# Reviewing an antibody Fv against ribosome-binding factor A

The target is ribosome-binding factor A from a Deltaproteobacteria bacterium, a member of a bacterial protein family that helps the small ribosomal subunit mature. The binder is an antibody Fv, made of a VH and a VL domain. Residues are numbered sequentially along each chain as shown, not by an antibody numbering scheme.

Target sequence: MSKLRAKRVSDLIKEETARIIQKNIKDPRVGFTTVTGAEVSSDLRYAKIFYTVFGDESVREGTREGLKSAKPYIRRELAKIMSTKVVPHLTFVYDISIERGQRLEDLINRTTTDEND

Starting binder, VH and VL: VH: EVQLQESGPGLVKPSETLSLTCTVSGFSYTNNLDSWVRQPPGKGLEWLGVMLAGGNTFYNSVFKSRLTISKDNSKNQVSLKLSSVTAADTAVYYCARWYNSDNPKIYWGQGTLVTVSS VL: DIVLTQSPDSLAVSLGERATINCRASESLDDASYNGLHWFQQKPGQPPKLLIYRASKRASGIPDRFSGSGSRTDFTLTISSLQAEDVAVYYCHQLYGRTMTFGGGTKVEIK

Predicted starting complex, target first:
Amino acid sequence: MSKLRAKRVSDLIKEETARIIQKNIKDPRVGFTTVTGAEVSSDLRYAKIFYTVFGDESVREGTREGLKSAKPYIRRELAKIMSTKVVPHLTFVYDISIERGQRLEDLINRTTTDEND
Amino acid sequence: EVQLQESGPGLVKPSETLSLTCTVSGFSYTNNLDSWVRQPPGKGLEWLGVMLAGGNTFYNSVFKSRLTISKDNSKNQVSLKLSSVTAADTAVYYCARWYNSDNPKIYWGQGTLVTVSS
Amino acid sequence: DIVLTQSPDSLAVSLGERATINCRASESLDDASYNGLHWFQQKPGQPPKLLIYRASKRASGIPDRFSGSGSRTDFTLTISSLQAEDVAVYYCHQLYGRTMTFGGGTKVEIK
């Protein structure tokens, strides 16, 4: 599979999964979730969907469980809009890079506020 | 210190669109949650919707068909549009930023009254 | 969506006495994804102020006469010894799933 086709499929999965979570998922364990990216295997059989969620550790754990439970549903919804012969099996992966960046912003904001005051 | 300020027209005609902007100042925009909440005179608080830092929005199902929340990161603004308004939409409108830290911090604007009247 | 039902709508309590406010959720709030029920205080002409988060934890600067308890569908805010400055409207609030919901509010007055 070409690098450009893999990117197009990954972008489609990212965008459509975000829409499905926003509009179709009813499981209350899934919190305010942002889909930050997706990667698809070269054979299109597997996809990783990266996400963050607003909340504490209990919200993150609940969202992880809710997304895991919703995988068959989300995969079925993706199948309706994908033009490929194979619809990938999904794995949701928490995106620690967003959490890391937010931690740094908190430190910067606290230091800047103290100095400016 | 984080400050939020709602702005927009105080008077809107029935059937038109209510449009408000929340401007955030005091530190750089981060991965926070911004929400819109309203309070009709003499009544309780009503959640309208949220805007996540990544651009995703989630709406109260009661208002979902009429409500749009958008943001402009270059201006540190989050905007609210509520279409097809009636007198029932007369309320004080608040924006609030939820900051996820060890202890929750919530910064509220002072609120702005919007009156829907002929 | 979750509905939060507060009771009573209003409450008159003598200074120094206990005030008790109830909040009932239409669905259980203590699953693994539970983000907790919050309590807000709102005085006239002001935005809401956070009192209690995650059902029972006091926010910074909140006096210890305020306490929260409860789980699943039934939650309580208690003011153990009402002070004059506690006259306000109190709201329960939840962040659960992809919703934020407020209760209808409880007005607390001095008897």
């Amino acid at each position: 599979m070409s690098k450009l086709r893999a990117k197009r499929v990954s972008d489609l999965i990212k965008e459509e999964t975000a829409r499905i979570i926003q509009k179709n998922i009813k499981d209350p364990r899934v919190g305010f979730t942002t889909v930050t990216g997706a990667e698809v295997s070269s054979d299109l059989r597997y996809a990783k969907i990266f996400y963050t969620v607003f909340g504490d550790e209990s919200v993150r754990e609940g969202t992880r469980e809710g997304l895991k439970s919703a995988k068959p549903y989300i995969r079925r919804e993706l199948a309706k809009i994908m033009s490929t012969k194979v619809v990938p099996h999904l794995t949701f992966v928490y995106d620690i890079s967003i959490e890391r960046g937010q931690r740094l912003e908190d430190l910067i904001n606290r230091t800047t506020t103290d100095e400016n005051d | 210190e984080v400050q939020l300020q709602e702005s927009g027209p105080g008077l809107v005609k029935p059937s038109e669109t209510l449009s408000l902007t929340c401007t955030v100042s005091g530190f750089s925009y981060t991965n926070n949650l911004d929400s819109w909440v309203r309070q009709p005179p003499g009544k309780g608080l009503e959640w309208l919707g949220v805007m996540l830092a990544g651009g995703n929005t989630f709406y109260n199902s009661v208002f979902k068909s009429r409500l749009t929340i958008s943001k402009d990161n270059s201006k540190n603004q989050v905007s609210l549009k509520l279409s097809s308004v009636t007198a029932a939409d007369t309320a004080v409108y608040y924006c609030a930023r939820w900051y996820n830290s060890d202890n929750p911090k919530i910064y509220w604007g002072q609120g702005t009254l919007v009156t829907v009247s002929s | 969506d979750i509905v939060l039902t507060q009771s009573p709508d209003s409450l008159a309590v003598s200074l120094g006495e206990r005030a008790t406010i109830n909040c009932r959720a239409s669905e259980s709030l203590d699953d693994a994804s539970y983000n907790g029920l919050h309590w807000f205080q709102q005085k006239p002409g002001q935005p809401p102020k956070l009192l209690i988060y995650r059902a029972s934890k006091r926010a910074s600067g909140i006096p210890d006469r305020f306490s929260g308890s409860g789980s699943r569908t039934d939650f309580t805010l208690t003011i153990s010894s009402l002070q004059a400055e506690d006259v306000a409207v109190y709201y329960c609030h939840q962040l659960y799933g992809r919703t934020m919901t407020f209760g209808g509010g409880t007005k607390v007055e001095i008897k």

The site centred on a target loop running from Ile25 to Phe32, with a second loop, Phe54 to Asp56, beside it. Strand residues Thr33, Thr34, Thr36 and Val53 adjoined these loops, and helix residues Ile21, Gln22, Ser58, Val59, Gly62, Ile98 and Gln102 framed them. The surface was mixed: two exposed aromatic rings, Phe32 and Phe54, sat among backbone groups able to hydrogen-bond and a few charges, including Arg29 and Asp56.

The starting VH set Leu33, Val50 and Leu52 against Phe32, while Trp98 lay on Phe54. The starting VL reached the Ile25 to Phe32 loop with Arg98 and paired Arg54 with target Asp56 in a salt bridge. Every structure and every verdict on binding here was computed; nothing was measured.

Each step below was compared with the reference, meaning the best design up to that point.

## Step 1: VL Tyr34Asn + VL Tyr96Arg

Both substitutions were in the VL, at CDR-L1 and CDR-L3. In the reference, Tyr34 made only light contact with target Ser58 and Val59, while Tyr96 packed against target Pro28.

Predicted binding was about the same, so the reference stayed as it was. Asn34 only grazed Val59, and Arg96 found no lasting partner. Elsewhere, VH Thr57 lost its side-chain hydrogen bond to target Gln22, and VL Arg98 lost its packing on target Val30. The contacts do not explain why these losses carried no clear predicted cost.

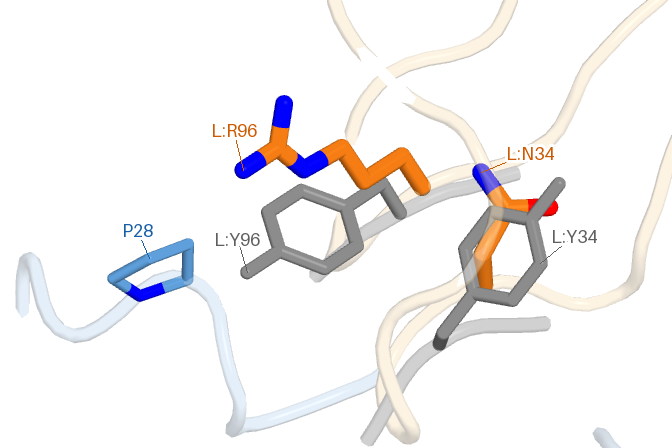
VL Tyr34Asn and Tyr96Arg near target Pro28, with the old side chains in gray, the new ones in orange and the target's residue in blue. Each close-up shows one of several predicted models, with close polar atoms joined by dashes; the text goes by what most predictions agree on, which may be fewer bonds.

## Step 2: VH Asn31Asp + VH Leu33Met

Both positions lie in CDR-H1. The backbone of Asn31 hydrogen-bonded to target Gln102, and Leu33 packed on target Phe32 and Phe54.

This pair also left predicted binding essentially unchanged and was not carried forward. Asp31 packed on Gln102 without the backbone hydrogen bond, while Met33 still covered both phenylalanines. VL Tyr34 gained packing on target Val59. Leucine and methionine are both hydrophobic and similar in size, which probably helped preserve the contact at position 33.

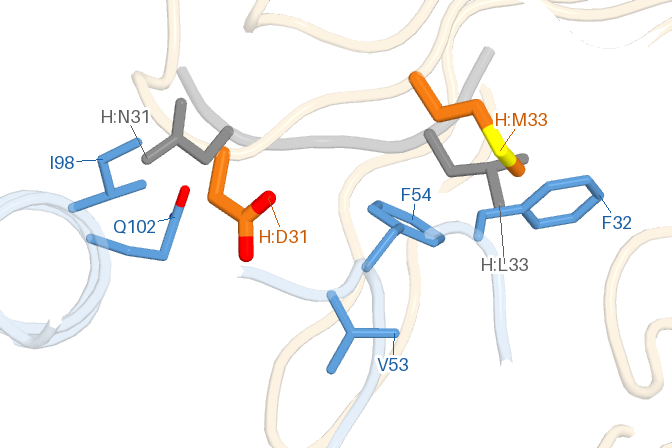
VH Asn31Asp and Leu33Met beside target Phe32, Val53, Phe54, Ile98 and Gln102.

## Step 3: VH Phe58Tyr + VL Asp31Tyr

Phe58, in CDR-H2, packed on target Gln22 and Phe32. Asp31, in CDR-L1, had no steady contact with the target.

Together the substitutions were predicted to improve binding, and the pair became the new reference. Tyr58 kept the old packing and added a side-chain hydrogen bond to the backbone of target Thr33. Tyr31 packed on target Arg29 and Gly62 and hydrogen-bonded to target Glu65, while VL Tyr34 gained packing on Val59. A likely reason is that tyrosine offers both an aromatic face and a polar hydroxyl, though this step could not divide the gain between the two positions.

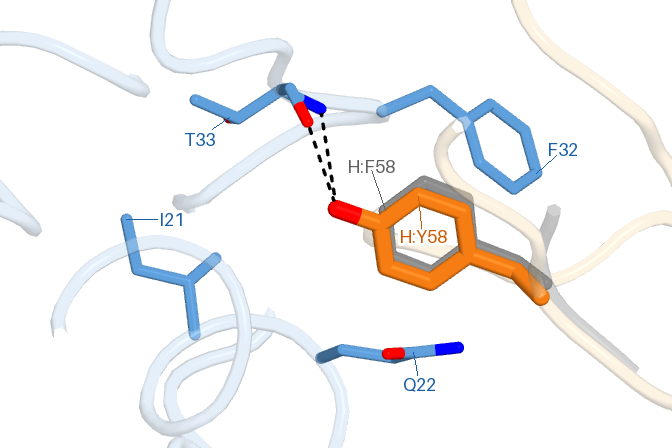
VH Phe58Tyr beside target Ile21, Gln22, Phe32 and Thr33.

## Step 4: VH Val50Pro + VH Thr57Leu

Both residues belong to CDR-H2. Val50 packed on target Phe32, and Thr57 hydrogen-bonded to target Gln22 through both its backbone and its side chain.

Predicted binding was far weaker, and the reference was kept. Pro50 still packed on Phe32, but Leu57 retained only the backbone hydrogen bond. VL Tyr34 and Arg98 picked up new contacts with target Asp56 and the backbone of Ile21. Leucine cannot replace threonine's side-chain hydrogen bond, yet the same bond disappeared in step 1 without a clear penalty. Its loss alone therefore seems an insufficient explanation, and proline's rigidity may have contributed.

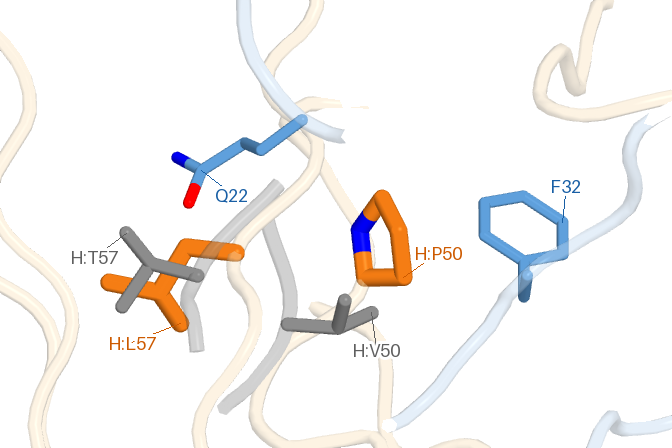
VH Val50Pro and Thr57Leu beside target Gln22 and Phe32.

## Step 5: VH Asn56Thr + VH Lys105Arg

Asn56, in CDR-H2, packed on target Thr34. Lys105, in CDR-H3, had no steady target contact.

The pair was expected to enhance affinity and was carried forward. Thr56 packed on Thr34 much as asparagine had, and Arg105 came only loosely near target Arg110 and Thr113. These small changes do not account for the predicted gain, nor do they show which substitution mattered.

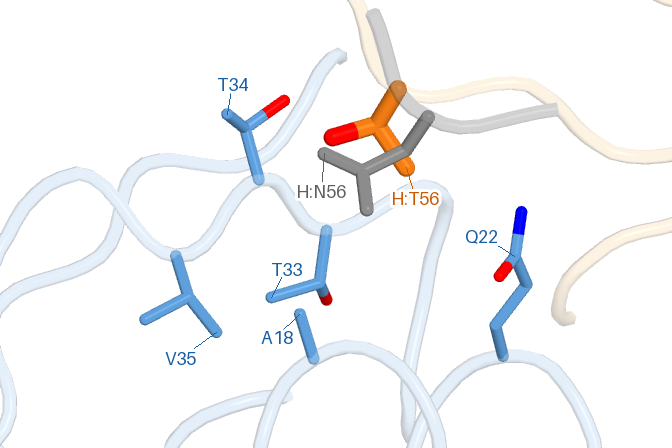
VH Asn56Thr near target Ala18, Gln22, Thr33, Thr34 and Val35.

## Step 6: VL Arg98Asn

This single substitution was in CDR-L3. The Arg98 side chain hydrogen-bonded to the backbone of target Ile25, Asp27 and Val30, and it packed on Val30, Gly31 and Phe32.

Predicted binding was weaker, so Arg98 remained in the reference. Asn98 kept only packing on Phe32. Asparagine is polar but much shorter than arginine, and probably could not span the same set of loop contacts.

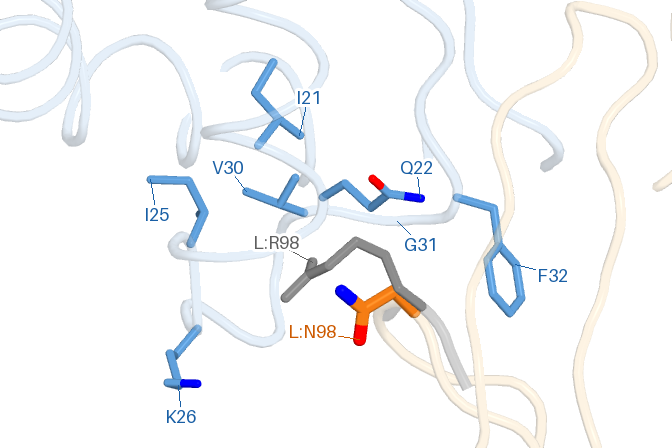
VL Arg98Asn beside target Ile21, Gln22, Ile25, Lys26, Val30, Gly31 and Phe32.

## Step 7: VH Trp98Tyr

Trp98, in CDR-H3, packed on target Phe54. Here one aromatic residue replaced another, with nothing else altered.

The substitution was predicted to improve binding and entered the reference. Tyr98 still packed on Phe54, where VL Tyr34 and Leu95 now joined it, although Tyr34 gave up its packing on target Val59. The smaller tyrosine ring may have left more room for the VL side chains around Phe54.

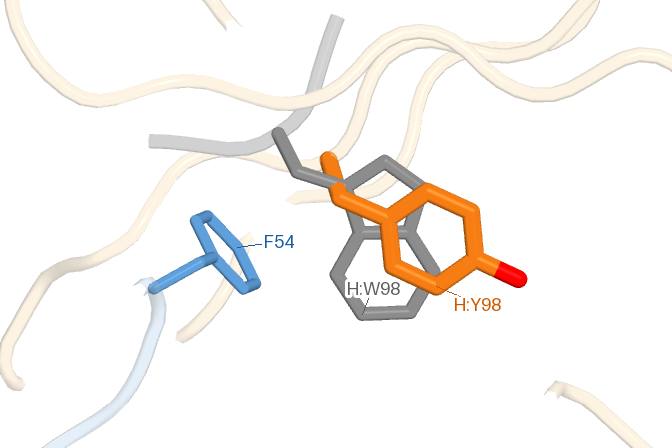
VH Trp98Tyr against target Phe54.

## Step 8: VH Tyr58Phe

This step restored the starting residue at one CDR-H2 position while keeping the rest of the reference. Tyr58 packed on target Gln22, Phe32 and Thr33, and its side chain hydrogen-bonded to the Thr33 backbone.

The reversal was predicted to impair binding and was not retained. Phe58 still packed on Gln22 and Phe32, but its contacts with Thr33 were gone. VL Arg54 gained packing on target Asp56, while VH Asn31 lost Ile98 and VL Tyr34 lost Phe54. Phenylalanine lacks tyrosine's hydroxyl, the probable reason for the weaker prediction. Tested alone, this change supports a real contribution from Tyr58 to the reference.

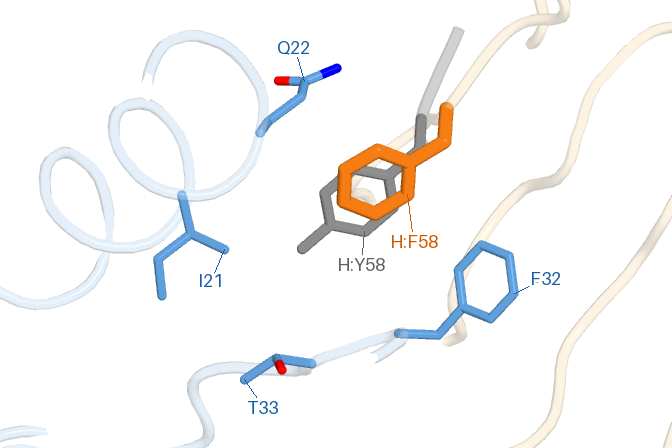
VH Tyr58Phe beside target Ile21, Gln22, Phe32 and Thr33.

## Step 9: VL Tyr31Asp + VL Arg98Asn

Tyr31 packed on target Arg29 from CDR-L1. Arg98 held the target loop through its hydrogen bonds to the backbone of Ile25, Asp27 and Val30, and packed on Val30, Gly31 and Phe32.

Predicted binding was far weaker, and neither substitution was kept. The binder settled in a different pose, with Asp31 only skimming target Asp95, Ile96, Ser97 and Arg100, and Asn98 packing on Gly55. Losing arginine's long, charged side chain probably contributed, as step 6 suggests; the share due to Asp31 remains unresolved.

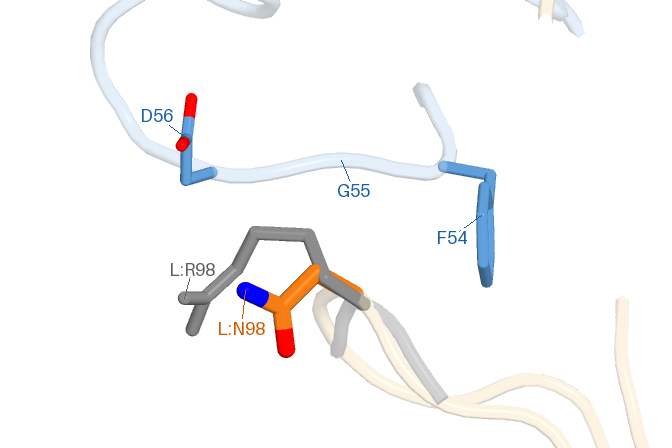
VL Arg98Asn near target Phe54, Gly55 and Asp56, with the old binder laid onto the new pose.

## Step 10: VH Leu33Gln + VH Leu52Asn

Leu33, in CDR-H1, packed on target Phe32 and Phe54. Leu52, in CDR-H2, also packed on Phe32. Both leucines were exchanged for polar amides.

The pair was expected to reduce affinity greatly and was set aside. The prediction did not place the altered binder reliably, so no replacement contacts can be described. Polar side chains are poor substitutes for leucine against aromatic rings, which likely weakened the centre of the interface, though the two positions cannot be judged separately.

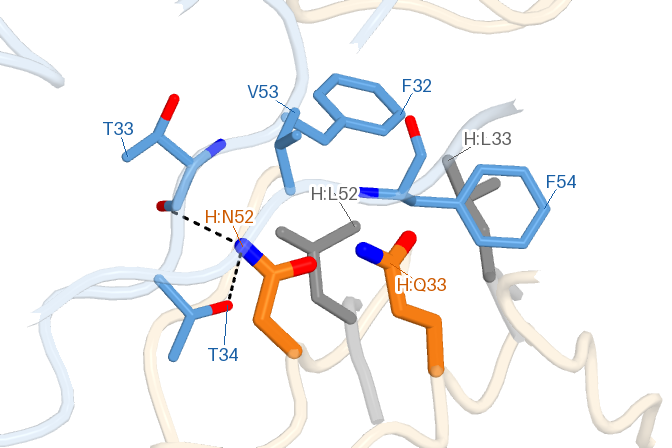
VH Leu33Gln and Leu52Asn near target Phe32, Thr33, Thr34, Val53 and Phe54.

## Step 11: VH Tyr99Ile + VL Arg98Ser

Tyr99, in CDR-H3, touched target Phe54 only slightly. VL Arg98 still made its three side-chain hydrogen bonds to the target backbone and packed on Val30, Gly31 and Phe32.

Predicted binding was weaker, leaving the reference unchanged. The pose differed, with Ile99 brushing Phe32 and Ser98 packing on Gly55. Serine is small and uncharged, so it probably could not replace arginine's reach, but any effect of Ile99 was not isolated.

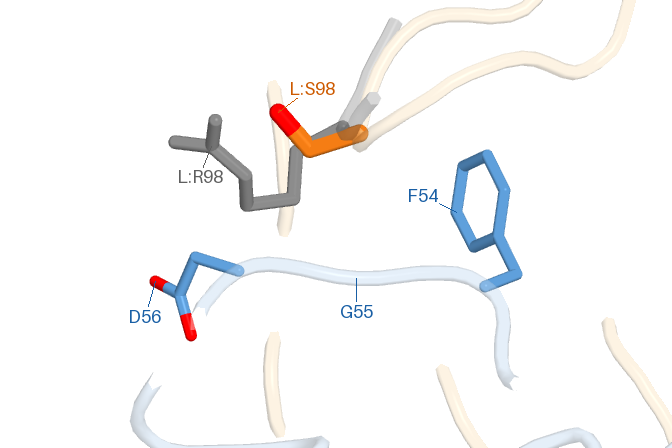
VL Arg98Ser near target Phe54, Gly55 and Asp56, with the old binder laid onto the new pose.

## Step 12: VH Tyr98Trp + VL Tyr34Lys

VH Tyr98 and VL Tyr34 both packed on target Phe54. This step brought back the starting tryptophan in CDR-H3 and put a lysine in CDR-L1.

The combination was predicted to impair binding, and the reference kept both tyrosines. Trp98 still packed on Phe54, but Lys34 packed on target Ser58 instead. Lysine has no aromatic ring to offer Phe54, a plausible part of the loss. The result also agrees with step 7, without separating the two effects.

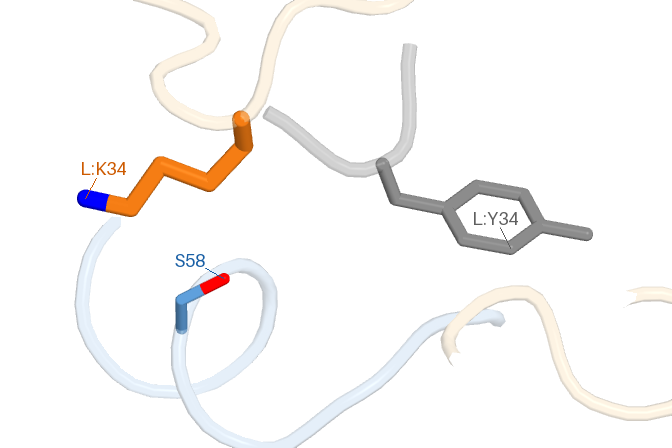
VL Tyr34Lys near target Ser58, with the old binder laid onto the new pose.

## Step 13: VH Asn100Ile + VL Tyr34Asp

Asn100, in CDR-H3, packed on target Phe54 and Gly55. Its side chain hydrogen-bonded to the Gly55 backbone, and its own backbone hydrogen-bonded to Gln102. VL Tyr34 packed on Phe54.

Predicted binding was far weaker, and the pair was not carried forward. The pose shifted, leaving Ile100 packed on Phe54 alone and Asp34 close to target Asp56. VH Thr57 lost its side-chain hydrogen bond to Gln22, and VL Leu95 lost both Phe32 and Phe54. Like charges at Asp34 and Asp56 would be unfavourable, but isoleucine's inability to hydrogen-bond through its side chain may have mattered as well.

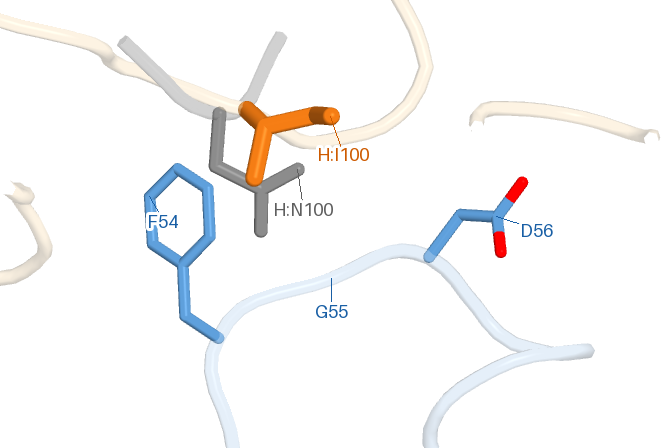
VH Asn100Ile beside target Phe54, Gly55 and Asp56.

## Step 14: VH Thr56Asn + VL Arg98Leu

Thr56, in CDR-H2, made slight contact with target Thr33 and Thr34. VL Arg98 retained its network along the target's Ile25 to Phe32 loop.

Together these substitutions were expected to reduce affinity by a large margin, so the reference stood. In a different pose, Asn56 packed on Val59, and Leu98 packed on Gly55 and Asp56. Leucine has some bulk but no polar group with which to replace arginine's hydrogen bonds, a likely contributor. The return to Asn56 was not tested by itself.

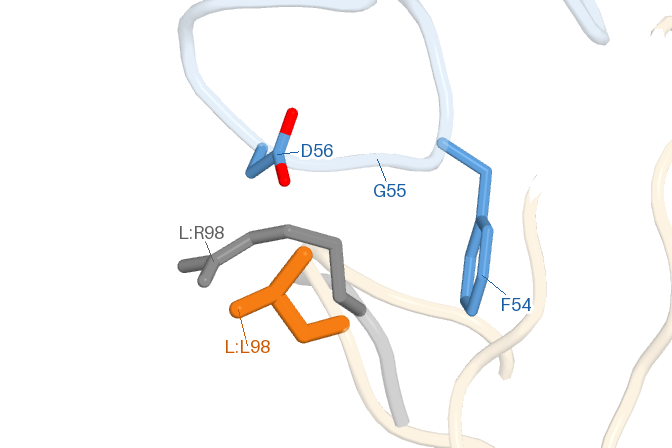
VL Arg98Leu near target Phe54, Gly55 and Asp56, with the old binder laid onto the new pose.

## Step 15: VL Tyr34Val + VL Gly97Tyr

Tyr34 packed on target Phe54. Gly97, in CDR-L3, made a backbone-to-backbone hydrogen bond with target Pro28.

Predicted binding was weaker, and both original residues stayed. Val34 had no steady contact, while Tyr97 packed on Pro28 without the backbone hydrogen bond. VH Thr56 gained packing on Gln22, but VH Tyr58 lost its hydrogen bond to the Thr33 backbone. Tyrosine's bulk may have prevented the close backbone approach available to glycine, although the loss of Tyr34 confounds that reading.

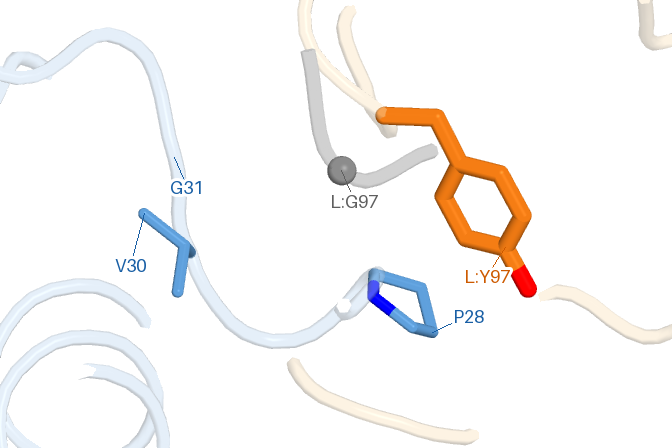
VL Gly97Tyr beside target Pro28, Val30 and Gly31.

## Step 16: VH Asn31Phe + VL Met100Leu

Asn31, in CDR-H1, packed on target Ile98. Met100, in CDR-L3, packed on target Phe32.

The pair was predicted to impair binding severely and was left out of the reference. Phe31 packed on Thr34, Thr52 and Ile98, and Leu100 still covered Phe32. VH Thr56 also gained Gln22, VL Tyr31 regained a hydrogen bond to Glu65, and VL Tyr34 packed on Val59. Against those gains, VH Tyr58 lost its hydrogen bond to the Thr33 backbone, Tyr34 lost Phe54, and VL Leu95 lost Phe32. Phenylalanine's bulk may have disturbed the surrounding fit, but the contacts alone do not settle the cause.

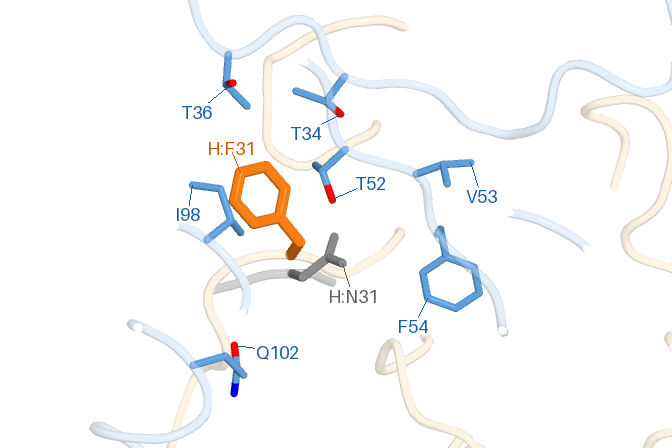
VH Asn31Phe near target Thr34, Thr36, Thr52, Val53, Phe54, Ile98 and Gln102.

## Step 17: VH Gly54Leu + VH Asn100Asp

Gly54, in CDR-H2, only skirted target Thr34. Asn100 packed on Phe54 and Gly55, with a side-chain hydrogen bond to the Gly55 backbone and a backbone hydrogen bond to Gln102.

Predicted binding was stronger, and both substitutions joined the reference. Leu54 packed on Thr34. Asp100 preserved the packing and the side-chain hydrogen bond to Gly55, though not the backbone bond to Gln102, and VH Asn31 lost its packing on Ile98. Leucine's larger hydrophobic surface offers a plausible reason for the gain, but the contribution of Asp100 was not isolated.

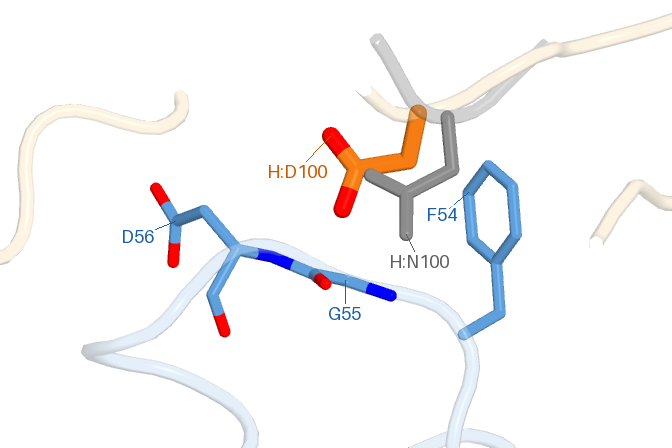
VH Asn100Asp beside target Phe54, Gly55 and Asp56.

## The final design

The reference after step 17 was the best design overall, with predicted binding far stronger than the start. It carried VH Gly54Leu + Asn56Thr + Phe58Tyr + Trp98Tyr + Asn100Asp + Lys105Arg and VL Asp31Tyr.

Final binder, VH and VL: VH: EVQLQESGPGLVKPSETLSLTCTVSGFSYTNNLDSWVRQPPGKGLEWLGVMLALGTTYYNSVFKSRLTISKDNSKNQVSLKLSSVTAADTAVYYCARYYDSDNPRIYWGQGTLVTVSS VL: DIVLTQSPDSLAVSLGERATINCRASESLDYASYNGLHWFQQKPGQPPKLLIYRASKRASGIPDRFSGSGSRTDFTLTISSLQAEDVAVYYCHQLYGRTMTFGGGTKVEIK

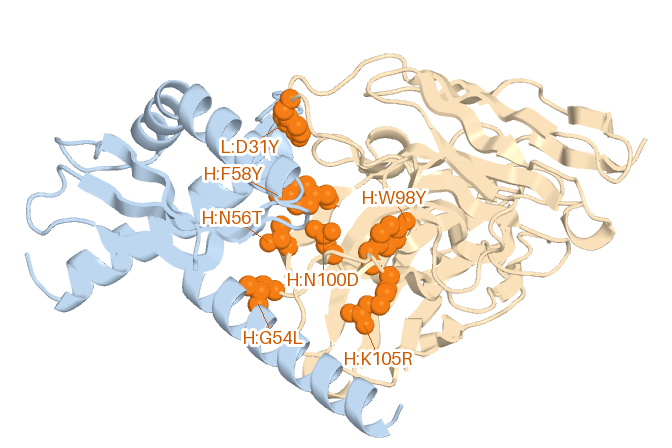
The whole final complex, with the target in pale blue, the binder in pale orange and the side chains that differ from the start shown as orange spheres.

## What this target wants from a binder

The predictions favor a hydrophobic centre facing target Phe32 and Phe54. VH Leu33, Val50 and Leu52 supplied much of it, and Met33 appeared tolerable in its pair. Polar replacements at 33 and 52 together were strongly disfavored. At VH 98, tyrosine was preferred to tryptophan, so a larger ring was not better.

Around that centre, the predictions favor side chains that reach the target's backbone. VL Arg98 was the clearest case: asparagine was worse by itself, and serine and leucine each appeared in weaker pairs. VH Tyr58 combined packing with a hydrogen bond to Thr33, and losing only its hydroxyl was unfavorable. At VH 100, asparagine and aspartate both kept the hydrogen bond to Gly55; isoleucine lost it in a much weaker pair.

Other lessons are more tentative. VL Gly97 is worth keeping for its backbone contact with Pro28, and VL Tyr34 for its aromatic packing, although its asparagine variant was neutral in a pair. An acidic residue near target Asp56 is best avoided, while VL Arg54 already suited that charge. Leucine at VH 54 and threonine at VH 56 came from favorable pairs, so their separate value remains open. Bulk at VH 31 also calls for caution: phenylalanine gained local contacts, yet its pair was predicted to bind far less well.